The starting design is a 71-residue helical minibinder set against small ribosomal subunit protein uS8. Every structure and outcome here comes from computation, with nothing measured in an experiment.

Target sequence: MSMTDPIADLLVRIKNAAAVGKQTVKAPSSKIKVAIAQVLKDEGYITDLRVTQLENNKSELEIVLKYFEGKPVIATLKRFSRSGLRQYRGKSELPKVMNGLGISIISTSKGIMTDAQARQLGVGGEVLCFVA

Starting design: SAEARLEALRNEYADGLGELNRHYVRLVVRLREAGDLAEADKQIREYHRFKAKLHREFMRKMARILREAAQ

Backbone model:
């Protein structure tokens, strides 16, 4: 995983942990990663998130994965925008995953949110990833 | 307390969303791969109907908690 795309790193860690049925997954914390994890929790894809202070002013994000009937609730995680190829969309161009089945996570001037929330607020932004 | 009840309600809502998403995403993908596009579209409409119902129940329960806390 590229060291210049910490969002892609987070998504890969989540995907790998879910594939083997782990209860939690850890990653270096950042404001954007915490915001993404908060959207996942609010939308019901994960159970919880925690941020723990580590040595040397570092912090760690821990995500509590969610399973239903023995299978991960998260079926798909796809990185859309990356540091070398950012994908900005206006409010009318925000992508819809499977006709609204699933979400896109958008970075907007009003915060990190779902495509549905961004449409409701009338804002566009950078499309970070797709979740279903 | 009202705060504790609201937190429990938010968690219940998030759990319901997770169950709907997990069920319908897997079902719709399977139907599309089998070429049954009409049934896949029907299931997406069902998903939206249940999601809207879940949201309305969430809002109704939240209003009840807030009303009772004002007593």

Helix 1 supplies most of the interface. Its Asp15 forms a salt bridge with target Lys66, Leu17 rests on target Glu43, and Asn21 hydrogen-bonds to target Tyr45. Glu19 and Arg22 lie against target Phe68, Arg26 bonds to the target backbone, and Tyr24, Val25 and Val28 gather around target Leu101. From helix 2, Ile44, Tyr47 and His48 meet the target loop running from Asn99 to Leu101.

Each candidate is made from the running best, initially this design, and compared with it. Residues belong to the binder unless marked as the target's.

## Candidate 1: position 44

Problem: What does methionine in place of Ile44 do?

Solution: It is computed to be strongly unfavorable. Ile44 lies against target Asn99, and with methionine the binder cannot be placed confidently. Trading a branched side chain for a flexible one may matter, but the contacts do not establish a cause.

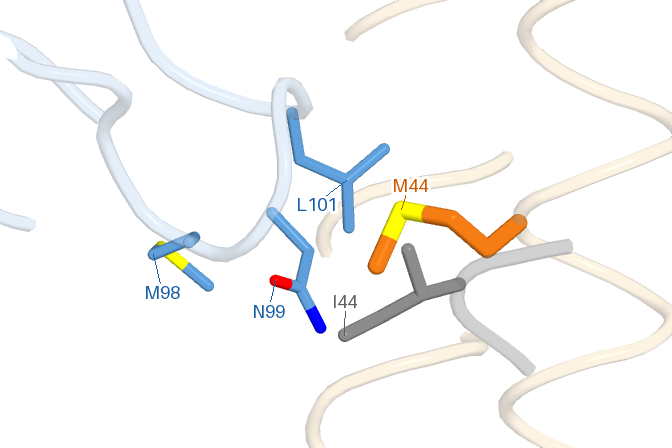
Methionine (orange) in place of Ile44 (gray), with target Met98, Asn99 and Leu101 in blue. Dashes in these pictures mark polar contacts in a single prediction; the text follows the consensus of the predictions, so the two can differ.

## Candidate 2: positions 44 and 48

Problem: How do valine in place of Ile44 and methionine in place of His48 fare?

Solution: The pair is computed to be unfavorable, and its docking is uncertain. Valine shortens the reach toward target Asn99, while methionine cannot reproduce histidine's hydrogen bond to that residue's backbone. Either could be responsible.

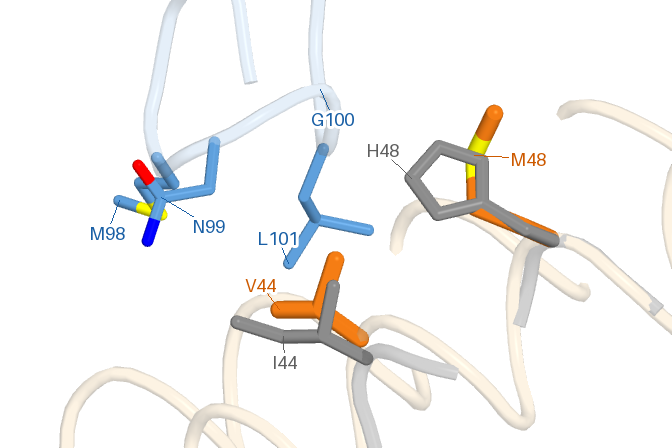
Valine and methionine in place of Ile44 and His48, near target Asn99 and Gly100.

## Candidate 3: positions 13 and 47

Problem: What follows from arginine in place of Tyr13 and phenylalanine in place of Tyr47?

Solution: This candidate is computed to be favorable and becomes the running best. Tyr13 has no steady partner, whereas Arg13 hydrogen-bonds to the backbone of target Asp42, bringing positive charge to an acidic patch. Phe47 keeps a ring against target Leu101. Elsewhere, Glu7 pairs with target Lys41 and Ile44 reaches target Leu101. The two substitutions cannot be credited separately here.

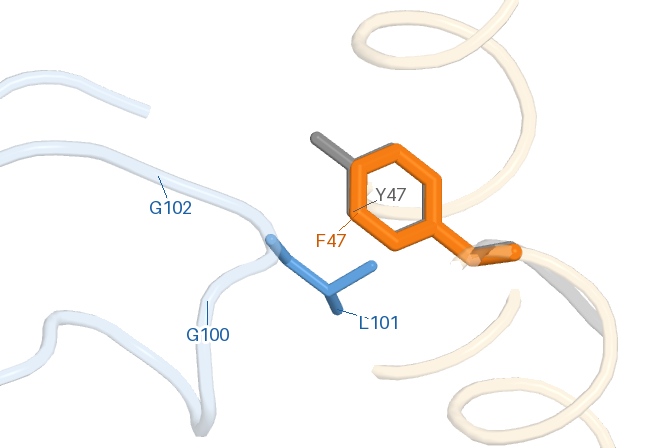
Phenylalanine in place of Tyr47, beside target Gly100, Leu101 and Gly102.

## Candidate 4: positions 18 and 19

Problem: What happens with alanine in place of Gly18 and aspartate in place of Glu19?

Solution: The computed effect is strongly unfavorable, and no reliable arrangement emerges. Gly18 only grazes target Glu43, Gly44 and Val73, where an added methyl group may crowd the helix. Aspartate may also be too short to preserve Glu19's contact with target Phe68.

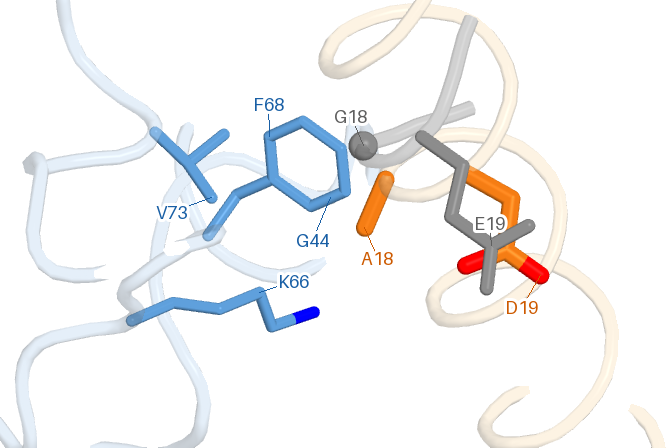
Alanine and aspartate in place of Gly18 and Glu19, near target Gly44, Phe68 and Val73.

## Candidate 5: positions 26 and 48

Problem: How does the design respond to lysine in place of Arg26 and glutamate in place of His48?

Solution: Together they are computed to be highly unfavorable, leaving the binder's position unresolved. Arg26 sits against target Lys71, and lysine would retain that like charge. Charged glutamate cannot donate a hydrogen bond to the backbone of target Asn99 as histidine can, a plausible cost.

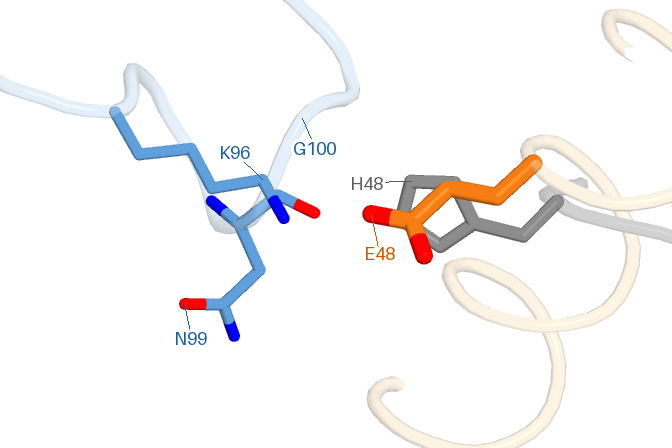
Glutamate in place of His48, with target Lys96, Asn99 and Gly100.

## Candidate 6: positions 15 and 17

Problem: What about methionine in place of both Asp15 and Leu17?

Solution: This is computed to be strongly unfavorable, with no trustworthy placement. It removes the charge that pairs with target Lys66 and reshapes the side chain resting on target Glu43. Which matters more is unclear.

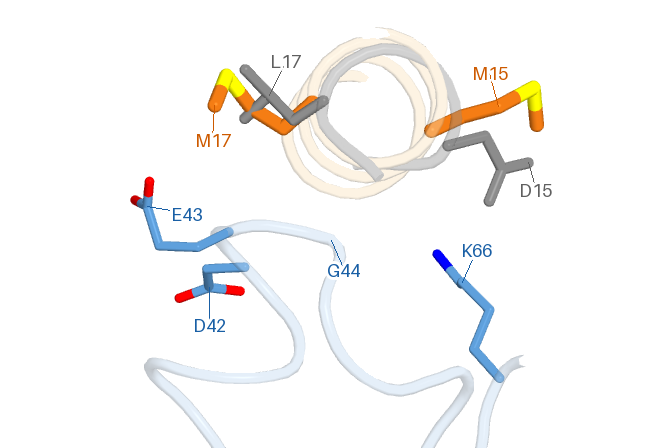
Methionines in place of Asp15 and Leu17, near target Glu43 and Lys66.

## Candidate 7: positions 13 and 21

Problem: What is the effect of glutamate in place of both Arg13 and Asn21?

Solution: Computation finds it highly unfavorable and yields no dependable complex. Arg13 bonds to the backbone of target Asp42, and Asn21 to target Tyr45. Replacing both with acids probably disrupts those bonds and adds repulsion near target Asp42 and Glu43.

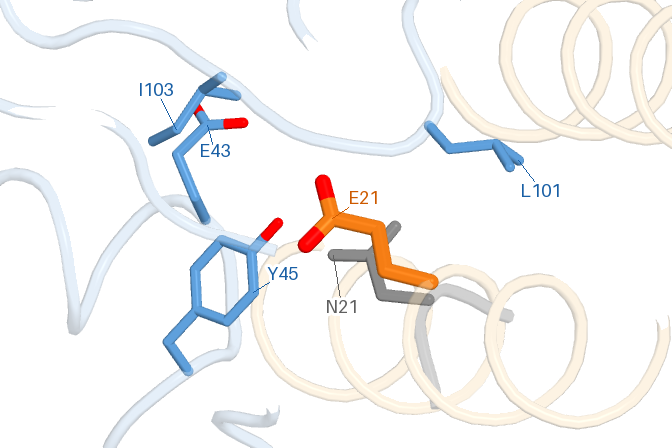
Glutamate in place of Asn21, overlaid on the earlier design's pose, near target Glu43 and Tyr45.

## Candidate 8: position 44

Problem: How does glutamate in place of Ile44 compare?

Solution: It is computed to be roughly neutral and is not kept. Glu44 still lies against target Leu101 and replaces packing against target Asn99 with a hydrogen bond. That gain may be offset as Asn21 loses its bond to target Tyr45 and Val25 leaves target Leu101.

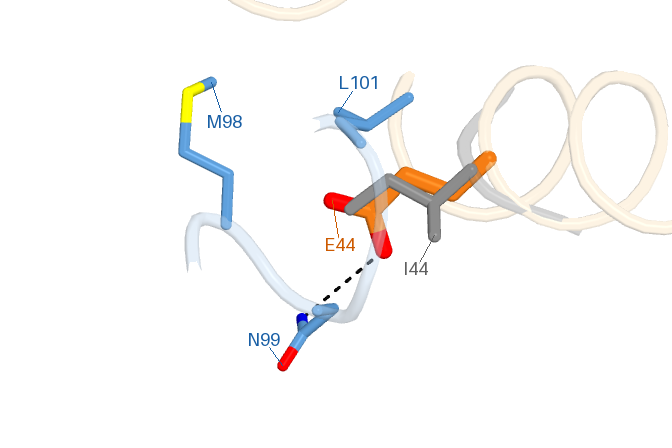
Glutamate in place of Ile44, with target Met98, Asn99 and Leu101.

## Candidate 9: position 17

Problem: What comes of isoleucine in place of Leu17?

Solution: The substitution is computed to be unfavorable. Both isomers touch target Glu43. Ala14 and Lys51 gain contacts with the target's acidic patch, while Arg22 loses a bond to the backbone of target Pro72. These mixed shifts explain little, though isoleucine's branch near the backbone may suit the helix less well.

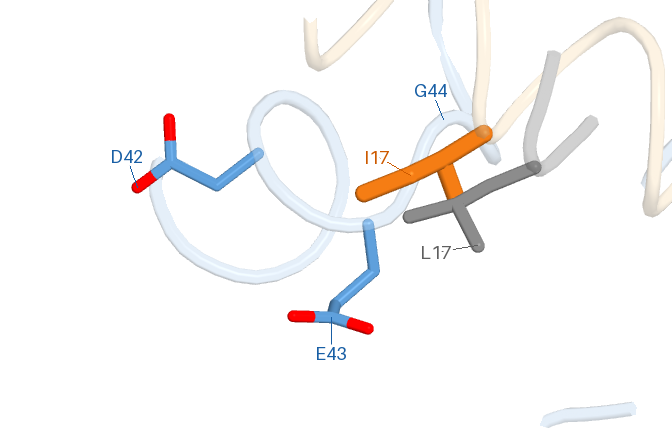
Isoleucine in place of Leu17, beside target Asp42, Glu43 and Gly44.

## Candidate 10: position 44

Problem: How does phenylalanine in place of Ile44 fare?

Solution: It is computed to be strongly unfavorable, and the binder finds no convincing seat. Isoleucine fits against target Asn99 and Leu101, where a broad, rigid ring may be hard to accommodate.

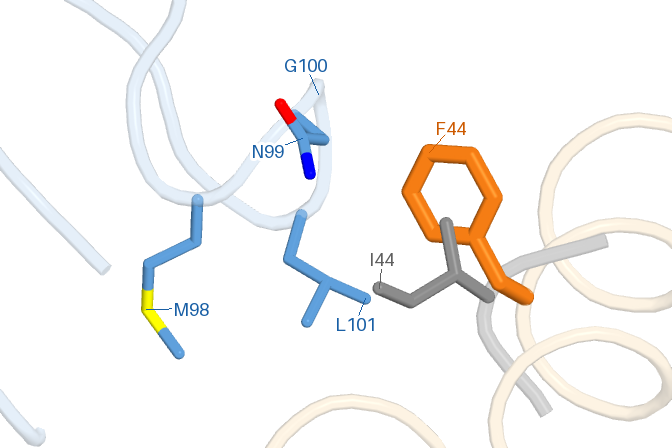
Phenylalanine in place of Ile44, near target Asn99 and Leu101.

## Candidate 11: position 22

Problem: What does glycine in place of Arg22 do?

Solution: Computed to be strongly favorable, it gives the new running best. Arg22 presses on target Phe68 and Val73 and bonds to the backbone of target Pro72, while glycine merely brushes the first two. Arg26 now reaches target Ala75, although Glu7, Asn21 and Val25 each lose an interaction. Removing a bulky, positive side chain may let the helix settle more comfortably against this loop.

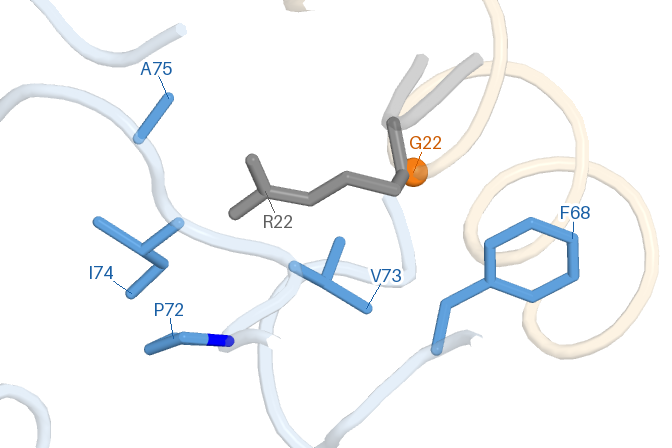
Glycine in place of Arg22, with target Phe68, Pro72, Val73 and Ala75.

## Candidate 12: positions 15 and 47

Problem: What results from glutamine in place of Asp15 and tyrosine in place of Phe47?

Solution: The combination is computed to be unfavorable. The salt bridge to target Lys66 fades to a glancing contact, while Tyr47 stays on target Leu101. Asn21 regains its bond to target Tyr45, and Val25 shifts from target Met98 to target Leu101. The lost charge or the restored hydroxyl could carry the cost.

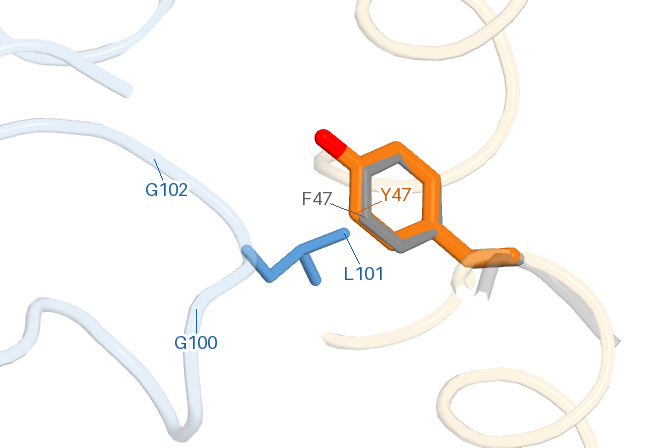
Tyrosine in place of Phe47, beside target Gly100, Leu101 and Gly102.

## Candidate 13: positions 19 and 44

Problem: How do serine in place of Glu19 and arginine in place of Ile44 compare?

Solution: The computed outcome is essentially unchanged, and neither is carried forward. Ser19 maintains contact with target Phe68, and Arg44 with target Leu101. Arginine's carbon chain may stand in for isoleucine, suggesting that length alone does not decide what fits here.

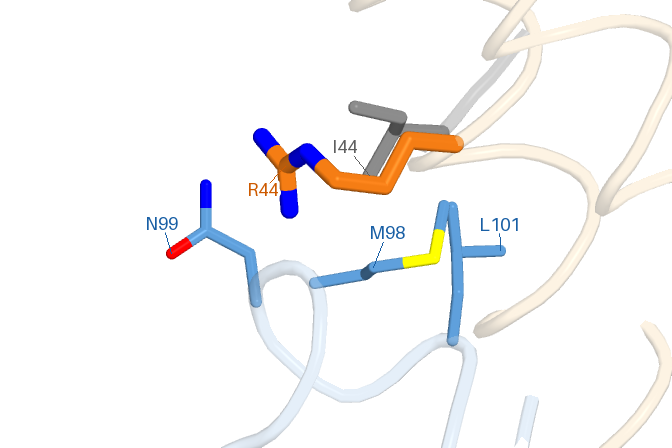
Arginine in place of Ile44, with target Met98, Asn99 and Leu101.

## Candidate 14: positions 14 and 22

Problem: What happens with serine in place of Ala14 and valine in place of Gly22?

Solution: They are computed to be unfavorable together. Serine keeps alanine's backbone bond to target Lys66 and adds bonds to that lysine and the backbone of target Lys41. Valine sits more fully on target Phe68 and Val73. Among other shifts, however, Arg13 loses its bond to target Asp42 and Arg26 leaves target Ala75. Filling position 22 may displace the helix.

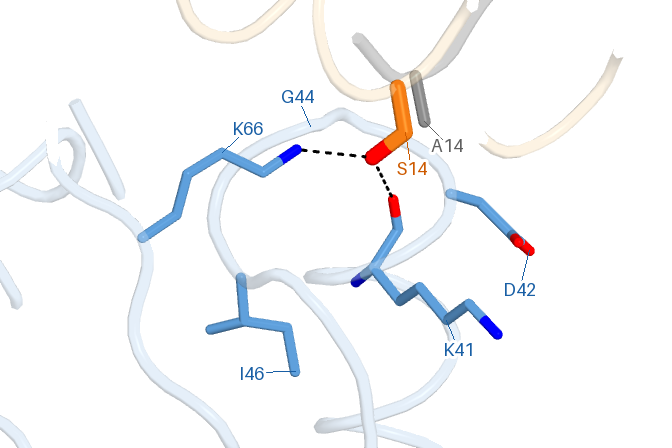
Serine in place of Ala14, near target Lys41, Asp42 and Lys66.

## Candidate 15: positions 21 and 25

Problem: What about aspartate in place of Asn21 and isoleucine in place of Val25?

Solution: This pair is computed to be highly unfavorable, with the docking left in doubt. Asn21 lies on target Tyr45, and Val25 against target Met98 and Ala132. Aspartate may be repelled by nearby target Glu43, and isoleucine may overfill valine's space.

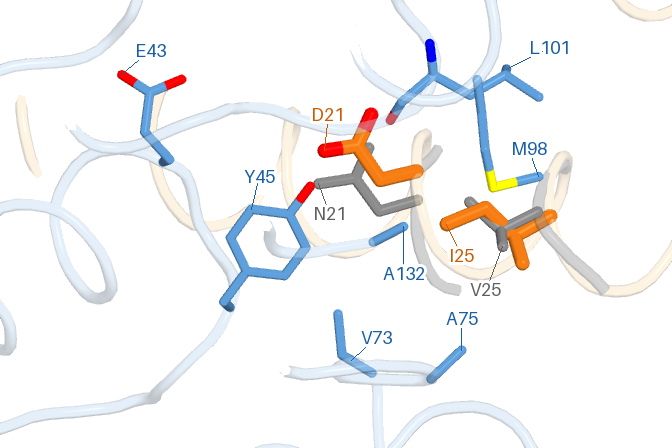
Aspartate and isoleucine in place of Asn21 and Val25, overlaid on the earlier design's pose, near target Tyr45 and Met98.

## Candidate 16: positions 44 and 62

Problem: What follows from glutamate in place of Ile44 and arginine in place of Met62?

Solution: The result is computed to be favorable, so both enter the running best. Glu44 retains contact with target Leu101 and adds packing and a hydrogen bond with target Asn99, though Asp15 loses its salt bridge. Neither residue at 62 steadily touches the target. Since glutamate alone is neutral in candidate 8, the gain may depend on Arg62 or on Gly22 now being present.

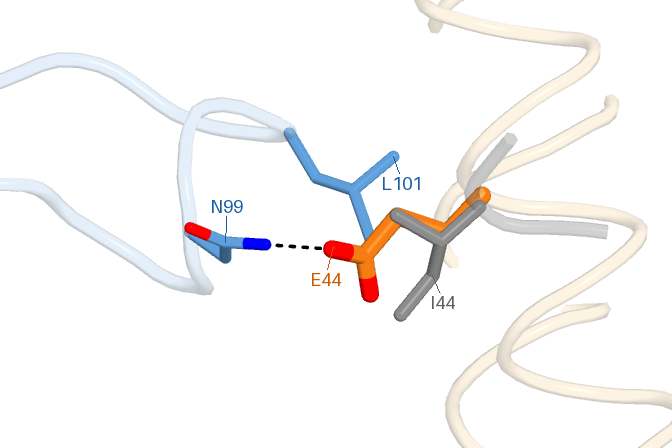
Glutamate in place of Ile44, beside target Asn99 and Leu101.

## Candidate 17: position 23

Problem: What is the effect of tyrosine in place of His23?

Solution: It is computed to be about neutral, and histidine stays. Either ring rests on target Phe68, with no new interaction from tyrosine.

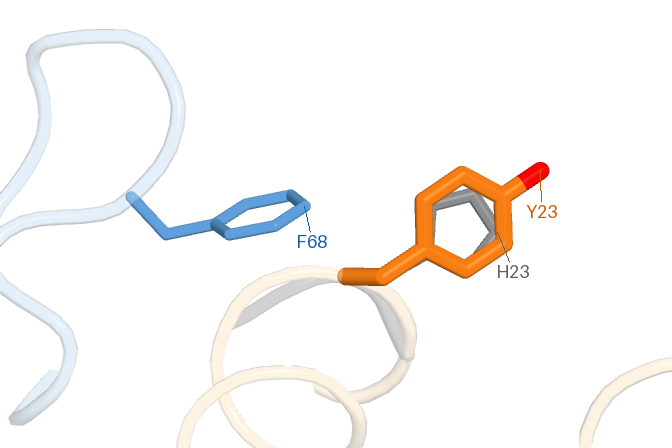
Tyrosine in place of His23, beside target Phe68.

## Candidate 18: positions 44 and 47

Problem: How do aspartate in place of Glu44 and leucine in place of Phe47 fare?

Solution: Their computed effect is strongly unfavorable. Both smaller side chains only skim target Leu101, and the bond from position 44 to target Asn99 disappears. Asn21 also loses target Glu43 and Tyr45, and Val25 loses target Met98. Reach from helix 2 appears to help seat helix 1 as well.

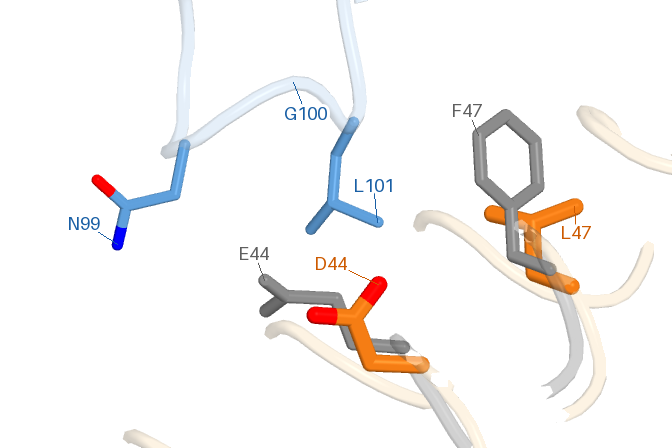
Aspartate and leucine in place of Glu44 and Phe47, near target Asn99 and Leu101.

## Candidate 19: positions 23 and 25

Problem: What comes of valine in place of His23 and lysine in place of Val25?

Solution: The candidate is computed to be unfavorable. Val23 still meets target Phe68, but Lys25 loses target Met98 while keeping target Ala132. Arg13 also lets go of target Asp42 and Glu43, and Arg26 of target Ala75. A long, charged side chain may suit valine's nonpolar site poorly, though its effect is not isolated.

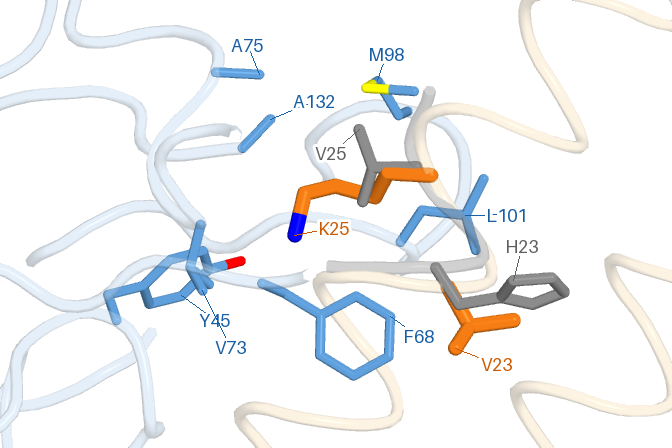
Valine and lysine in place of His23 and Val25, near target Phe68, Met98 and Ala132.

## The overall best

Candidate 16 is the overall best, carrying Arg13, Gly22, Glu44, Phe47 and Arg62. It is computed to be far more favorable than the start, with a confidently predicted interface.

Final design: SAEARLEALRNERADGLGELNGHYVRLVVRLREAGDLAEADKQEREFHRFKAKLHREFMRKRARILREAAQ

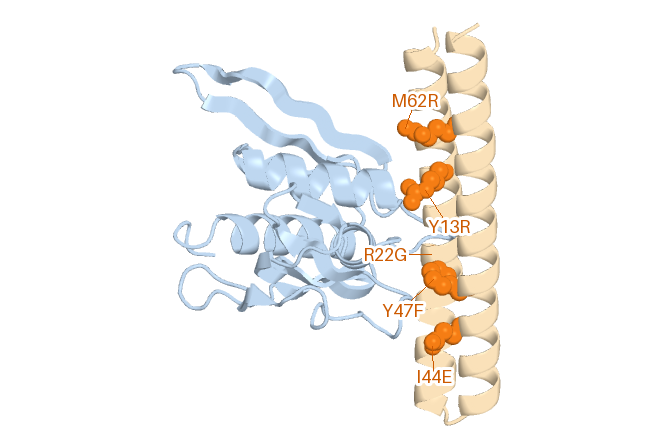
The final complex, with the target pale blue, the binder pale orange and side chains that differ from the start as orange spheres.

## What this target wants

Along helix 1, the predictions favor arginine at 13, leucine at 17 and neutral asparagine at 21, facing target Asp42, Glu43 and Tyr45. Glycine at 22, opposite target Phe68 and Val73, gives the clearest gain from a single substitution. Compact Val25 covers target Met98 and Ala132, and Arg26 holds the backbone of target Pro72. Positions 19 and 23 appear more tolerant.

On helix 2, they favor an aromatic ring at 47 against target Leu101, histidine at 48 bonding to the backbone of target Asn99, and a side chain at 44, such as glutamate, that reaches both target residues.

The predictions disfavor methionine or phenylalanine at 44 and isoleucine at 17. Paired substitutions also argue, less directly, against acids at 13, 21 and 48, added bulk at 18, 22 and 25, and shortening 44 and 47 together.